# Swapping residues on a minibinder for a RelE/ParE toxin

The target is a RelE/ParE family toxin from a Flavobacteriaceae type II toxin-antitoxin system: MVKLQVVWSDNSLFQLKDSLEYLKEKSPKSAFKVKSALLKTAKDLSKNSETYAFDRFRKDNDGSFRSFEKYSFRVTYQIKDMQVLILRVRHTSREPLED

The starting binder has 92 residues: MYSKEIKEVARNFLKKRDLSKDVDDEEDYEDWIELARDFLEEVMSNHPDLIDEVPSESGIPESESGMDVETMEAIFYVIIDEVAKEIAEEEQ

Structure prediction before any mutation:
């Protein structure tokens, strides 16, 4: 099985911290649990990057942009050149409901 | 994939501790968070060369914005979780 290199963009790292701040104020343990789960799921993309659905929030998606959701947080990534680039982290209640 | 080196350090660290609790059990999550913090401290103190390598293995570039303590703790928790599961599989 081919392994891809997973890389977090600077924007996605900022959003990882920012999107969990509200949860951290309510429950630091829950925020840690979610952060750890997102990091683990993203690392596993090195082997399973094509498991998740196309990112419907990007109009020009050619099939390389995908997302996964854990604990109401959605992580968007791009598969390109044997690399998985993590692009965005958002709480799903803050995302537009659109096609 | 984490390197053999950090995973060997994690394995030795875990062998010195009681691992009777289920790694995936939410009731045990507090103990695992404290364990991950202890593991990070062990690596910072005794294996400083690995501190620079581990974020890269998790896909975190060497930017200062990606290297806060809470993110490092979460990465080290992921390593502990992975190695604990490997140990459990070996004992079947």
């Amino acid at each position: 099985m081919v392994k891809l290199q997973v890389v977090w963009s600077d924007n996605s790292l900022f959003q990882l911290k920012d999107s969990l701040e509200y949860l951290k104020e309510k429950s630091p343990k829950s925020a840690f649990k979610v952060k750890s789960a997102l990091l683990k799921t993203a690392k596993d993309l090195s082997k399973n990057s094509e498991t998740y659905a196309f990112d419907r929030f990007r109009k020009d998606n050619d099939g390389s942009f995908r997302s996964f959701e854990k604990y109401s947080f959605r992580v968007t990534y791009q598969i390109k050149d044997m690399q998985v680039l993590i692009l965005r982290v958002r709480h799903t209640s803050r995302e537009p409901l659109e096609d | 994939m984490y390197s053999k080196e950090i995973k060997e350090v994690a394995r030795n660290f875990l062998k010195k501790r009681d691992l009777s609790k289920d790694v995936d059990d939410e009731e045990d999550y507090e103990d695992w968070i404290e364990l991950a913090r202890d593991f990070l401290e062990e690596v910072m103190s005794n294996h400083p060369d690995l501190i620079d390598e581990v974020p890269s293995e998790s896909g975190i570039p060497e930017s200062e914005s990606g290297m806060d303590v809470e993110t490092m703790e979460a990465i080290f928790y992921v390593i502990i979780d992975e190695v604990a599961k490997e140990i459990a599989e070996e004992e079947q």

The site is largely helical and rich in lysine. Binder helices 2 and 4 meet the target's stretch from K24 to K40, including the aromatic F32, while a binder loop lies against target W8 and L13.

All structures and binding effects described here are inferred by computation, not observed in experiments. Each trial modifies the best design so far, called the reference, and its swaps are kept only if they improve on it.

## Trial 1: S63Q and Y77K

Binder S63, in a loop, grazes target D10, while Y77 in helix 4 rests on target F32 and S36. With both swapped, the design underperforms in silico by a wide margin.

No reliable bound arrangement emerges. Replacing an aromatic ring with a positive charge on this lysine-rich face is a plausible cause, though S63Q may contribute.

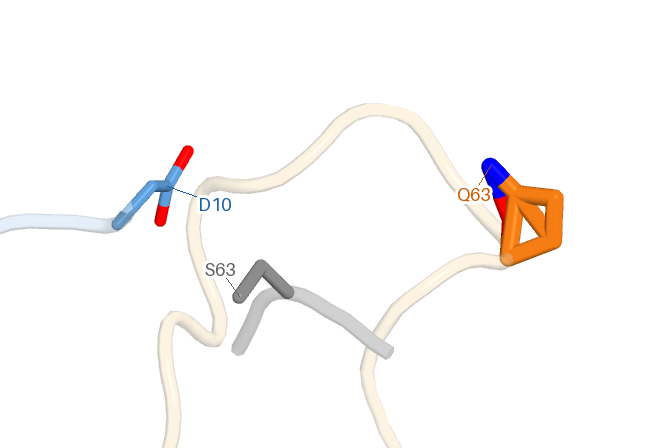
S63Q near target D10, overlaid on the reference pose, with the old side chain gray, the new one orange and target residues blue. In every panel, a dashed line is a polar contact in that particular model; a bond that most other predictions lack is treated as absent in the text.

## Trial 2: Y29D and E70I

Binder Y29 in helix 2 lies against target K33, and E70 in helix 4 forms a salt bridge with target K24. The variant is predicted to bind much more weakly.

D29 pairs with target K33, and I70 touches target K24 and K35. Binder A36 and D68 gain contacts, but E30 loses its bridge to target K29. The new charge pairs apparently cannot offset losing the ring, the original bridges, or both.

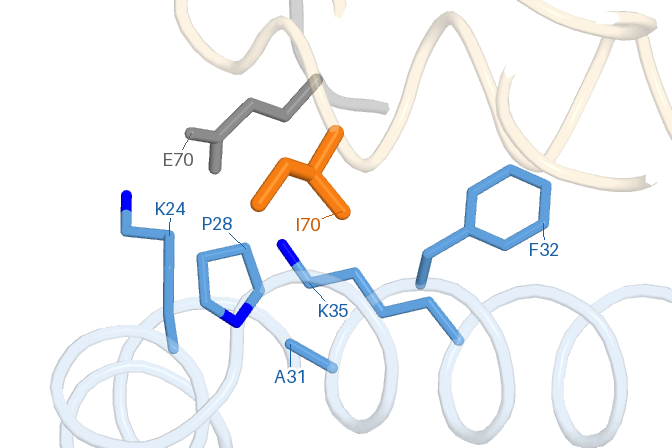
E70I with target K24, P28, F32 and K35.

## Trial 3: G59V

Binder G59, in a loop, makes a backbone-to-backbone hydrogen bond with target W8, a strand residue. This single swap is predicted to bind far worse.

The modelled complex becomes uncertain. Glycine allows close approach and unusual backbone angles, so branched valine probably crowds the strand or distorts the loop.

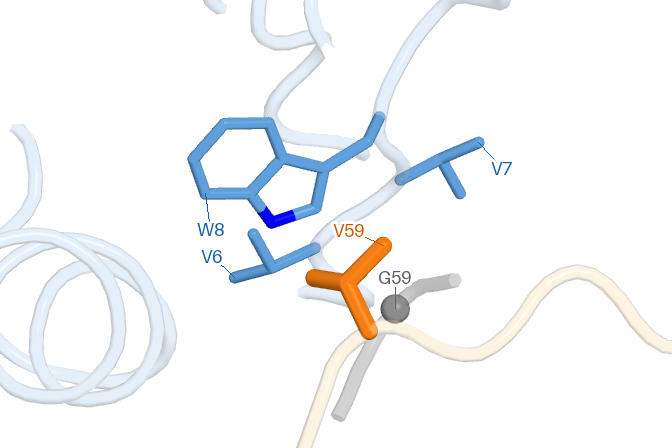
G59V beside target V6, V7 and W8.

## Trial 4: S63E and I75M

Binder S63 only brushes target D10, as I75 in helix 4 does target L39. Predicted binding is about the same.

E63 has no lasting contact, M75 still skims target L39, and binder E30 loses its salt bridge. Both positions seem tolerant, which casts more suspicion on Y77K in trial 1.

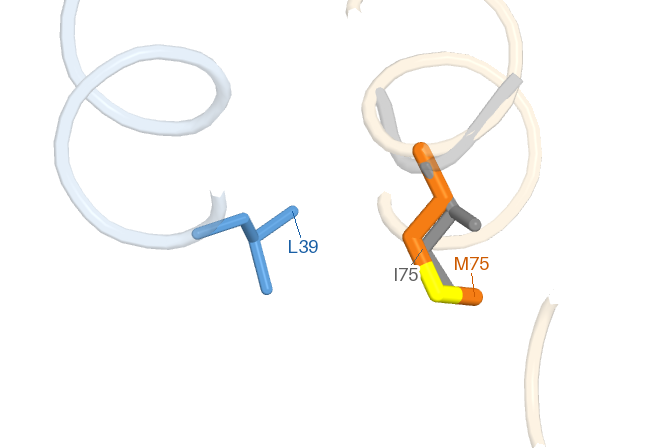
I75M beside target L39.

## Trial 5: E82D

Binder E82, in helix 4, has no consistent target partner. Shortening it to aspartate leaves predicted binding essentially unchanged.

D82 does bridge to target K40. Exposed salt bridges often add little, perhaps because water already solvates both charges well.

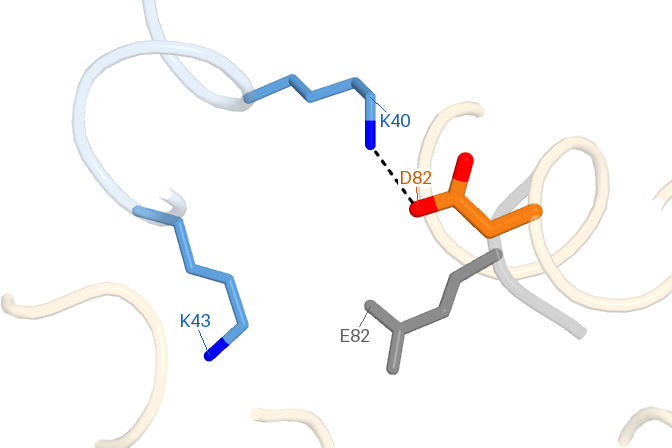
E82D with target K40 and K43.

## Trial 6: E30Q and T71E

Binder E30 in helix 2 lies against target K29 and pairs with its charge. T71 in helix 4 lightly touches target K17, K35 and L39. In silico, the double swap badly underperforms the reference.

The binder has no dependable placement. Since trial 4 lost the E30 bridge harmlessly, a larger, charged side chain fitting poorly at 71 is the likelier, though unproven, explanation.

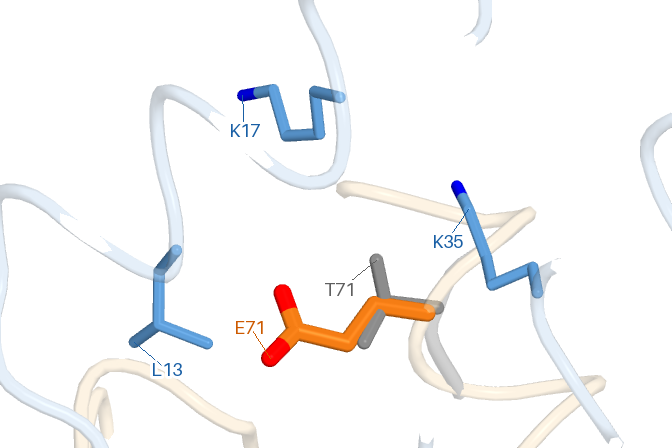
T71E overlaid on the reference pose, with target L13, K17 and K35.

## Trial 7: Y2F

Binder Y2, in the N-terminal loop, leans on target K43. Removing its hydroxyl makes no appreciable difference in silico.

F2 keeps the contact, suggesting the hydroxyl is dispensable. Binder E73 slips off target F32 at no evident cost.

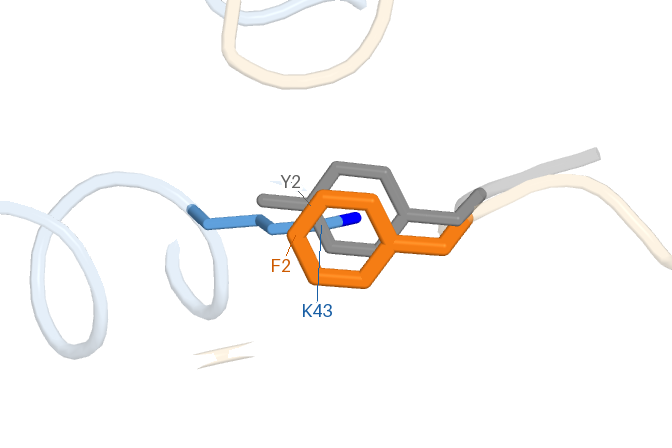
Y2F beside target K43.

## Trial 8: Y2E and Y29W

These binder tyrosines touch target K43 and K33, respectively. The variant is predicted to bind about as tightly as the reference.

E2 makes no steady contact, W29 stays on target K33, and binder E82 bridges to target K40 and K43. Tryptophan can probably stand in for tyrosine because either ring can cover lysine's hydrocarbon stem.

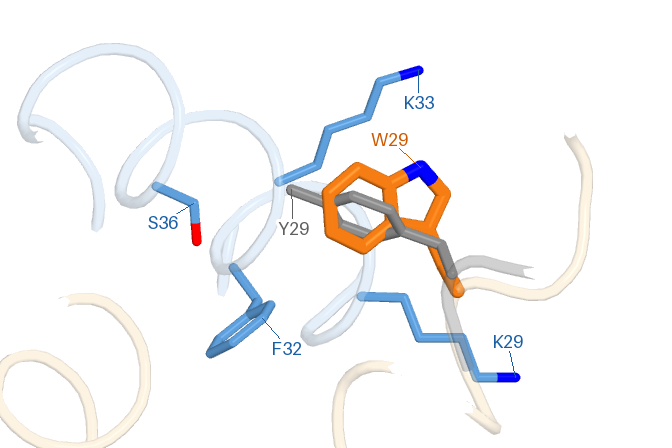
Y29W with target K29, F32, K33 and S36.

## Trial 9: E57D and E73K

Binder E57 in helix 3 just reaches target K43, and E73 in helix 4 sits against target F32. Together, the swaps are predicted to bind worse.

D57 gains a backbone hydrogen bond with target K43, and K73 still touches target F32. These contacts do not explain the decline, but reversing a charge near so many lysines could.

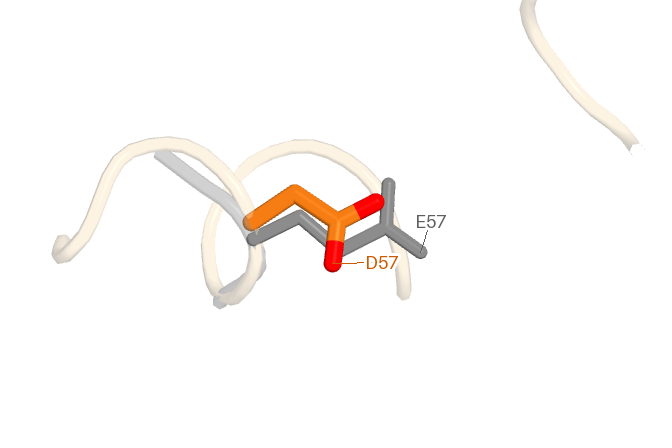
Close-up of E57D.

## Trial 10: A74R and Y77S

In helix 4, binder A74 nestles against target K35 and S36, and Y77 covers target F32 and S36. Predicted binding is far weaker.

No convincing complex forms in the model. Arginine likely crowds a tight spot and repels target K35, while serine gives up the ring's surface. Either could be responsible.

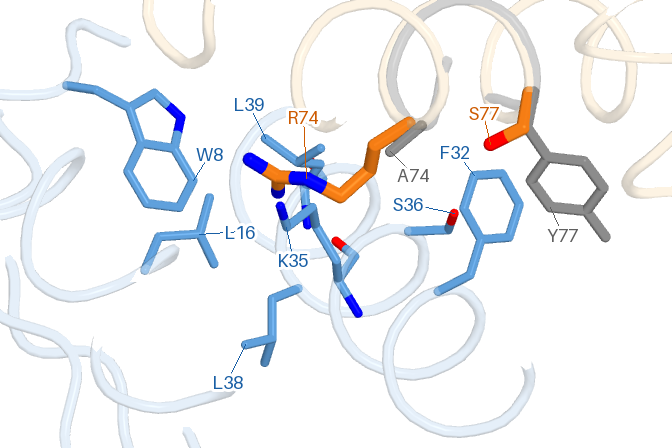
A74R and Y77S overlaid on the reference pose, with target F32, K35, S36 and L39.

## Trial 11: E26Q and E73K

Binder E26, in a loop, has no regular target contact, whereas E73 touches target F32. This pair underperforms in silico.

Q26 remains unengaged and K73 stays on target F32, but the binder shifts. Its W32 reaches target F32, while its Y29 and E30 lose their lysine partners. E73K has now featured in two declines, making it a suspect, although it is not tested alone.

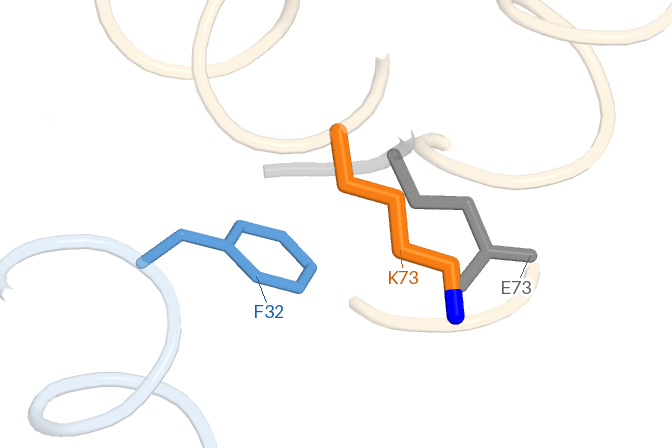
E73K beside target F32, with the old binder overlaid on the new pose.

## Trial 12: Y2L and K85Q

Binder Y2 contacts target K43, while K85 in helix 4 has no steady partner. The result is on a par with the reference in silico.

Neither new residue engages the target. Binder E82 pairs with target K43, and E73 leaves target F32. Having accepted phenylalanine, glutamate and leucine, position 2 looks peripheral.

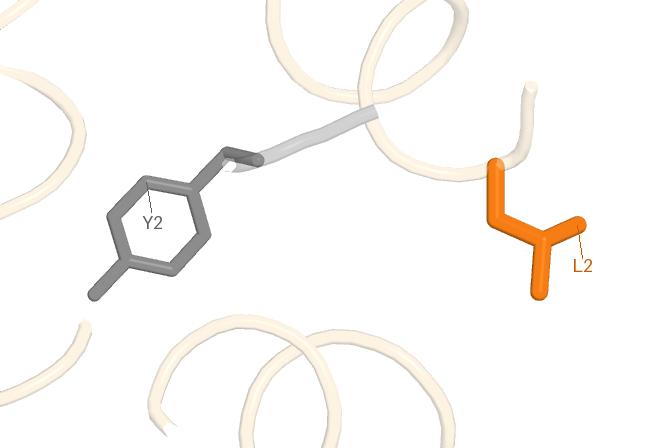
Y2L, with the old binder overlaid on the new pose.

## Trial 13: I75G and K85R

Both binder positions are in helix 4, where I75 skims target L39 and K85 holds no target contact. The design is predicted to bind more weakly.

Contacts at both positions are unchanged, though binder E73 leaves target F32. Glycine may loosen the helix, which methionine would preserve, but K85R cannot be excluded.

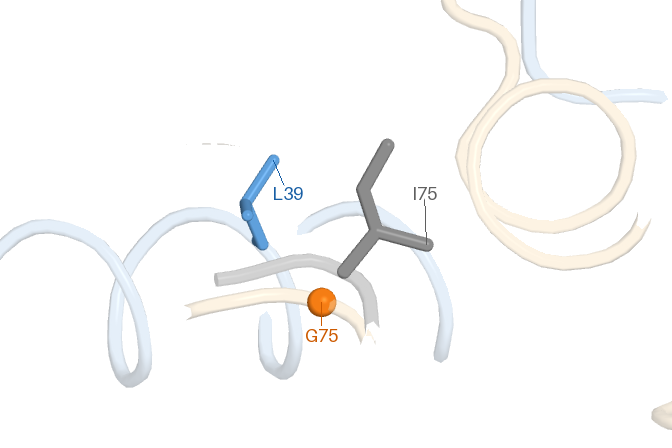
I75G beside target L39.

## Trial 14: P61K

Binder P61, in the loop after G59, rests on target W8 and L13. With lysine there, predicted binding holds steady.

K61 abandons those contacts, while binder Y29 gains one with target F32. Either that compensates, or the proline contributes little.

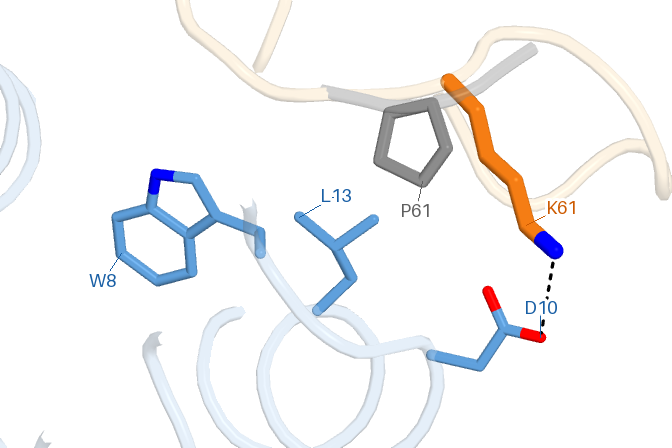
P61K with target W8, D10 and L13.

## Trial 15: L35P

Binder L35, in helix 2, makes no sustained target contact. The proline variant outperforms the reference in silico and replaces it.

P35 also stays off the target. However, binder E27 now hydrogen-bonds to target Y71, and binder Y29 reaches target S36 and A37. Binder E30 loses its bridge, E73 leaves target F32, and V78 leaves target S36. Proline often bends helices, so it may help by repositioning its neighbours.

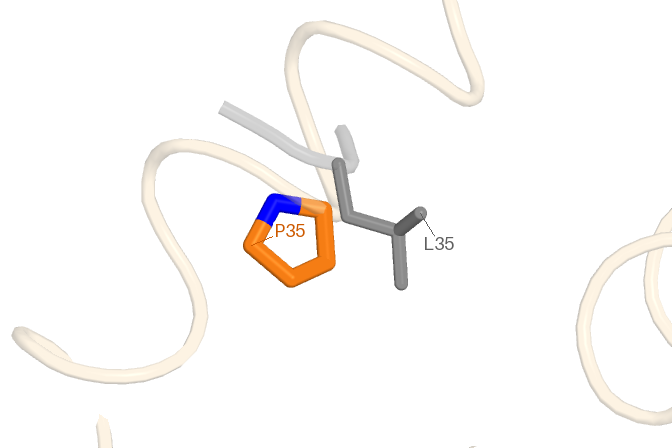
Close-up of L35P.

## Trial 16: I33Y and V78I

In the new reference, binder I33 in helix 2 touches target K29 and F32, and V78 in helix 4 touches target L39 and K40. The variant is predicted to bind more tightly, so both swaps are kept.

Y33 extends to target P28 while retaining the old contacts, I78 keeps the same partners, and binder E73 returns to target F32. Larger side chains probably fill the interface better, though their contributions cannot be separated.

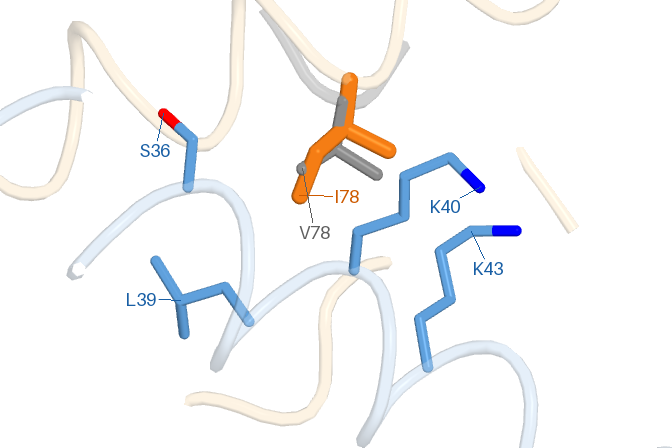
V78I with target S36, L39, K40 and K43.

## The resulting design

The best design carries I33Y, L35P and V78I. It is predicted to bind far better than the start, with a confidently modelled interface.

Its sequence is: MYSKEIKEVARNFLKKRDLSKDVDDEEDYEDWYEPARDFLEEVMSNHPDLIDEVPSESGIPESESGMDVETMEAIFYIIIDEVAKEIAEEEQ

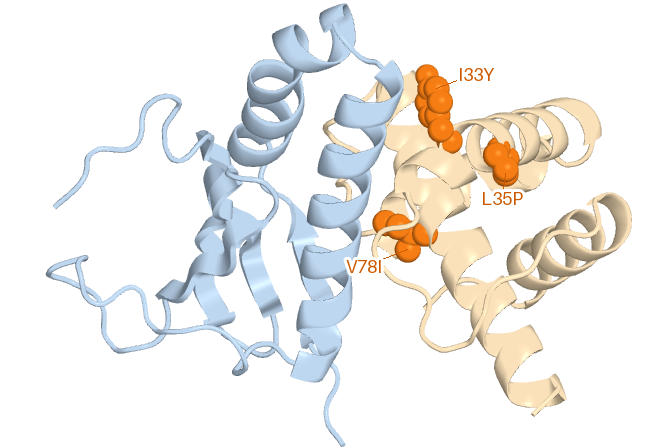
The whole complex, with the target pale blue, the binder pale orange and side chains changed from the start as orange spheres.

## What this target wants

The predictions favor aromatic binder residues at 29, 33 and 77, surrounding target F32 and covering nearby lysine stems and S36. They also favor a small residue at binder 74, hydrophobic packing from 78 onto target L39 and K40, and glycine at 59 for the backbone bond to target W8. Proline at binder 35 seems to help indirectly.

Acidic binder residues complement the lysines: in the final model E30, D68, E70 and E82 pair with target K33, K35, K24 and K43, respectively. An extra salt bridge need not improve predicted binding, however, and binder positions 2, 61 and 63 appear forgiving.

The predictions argue most directly against valine at binder 59. Paired swaps also suggest avoiding positive charge at 73, 74 or 77, losing the ring at 29 or 77, glutamate at 71, and glycine at 75.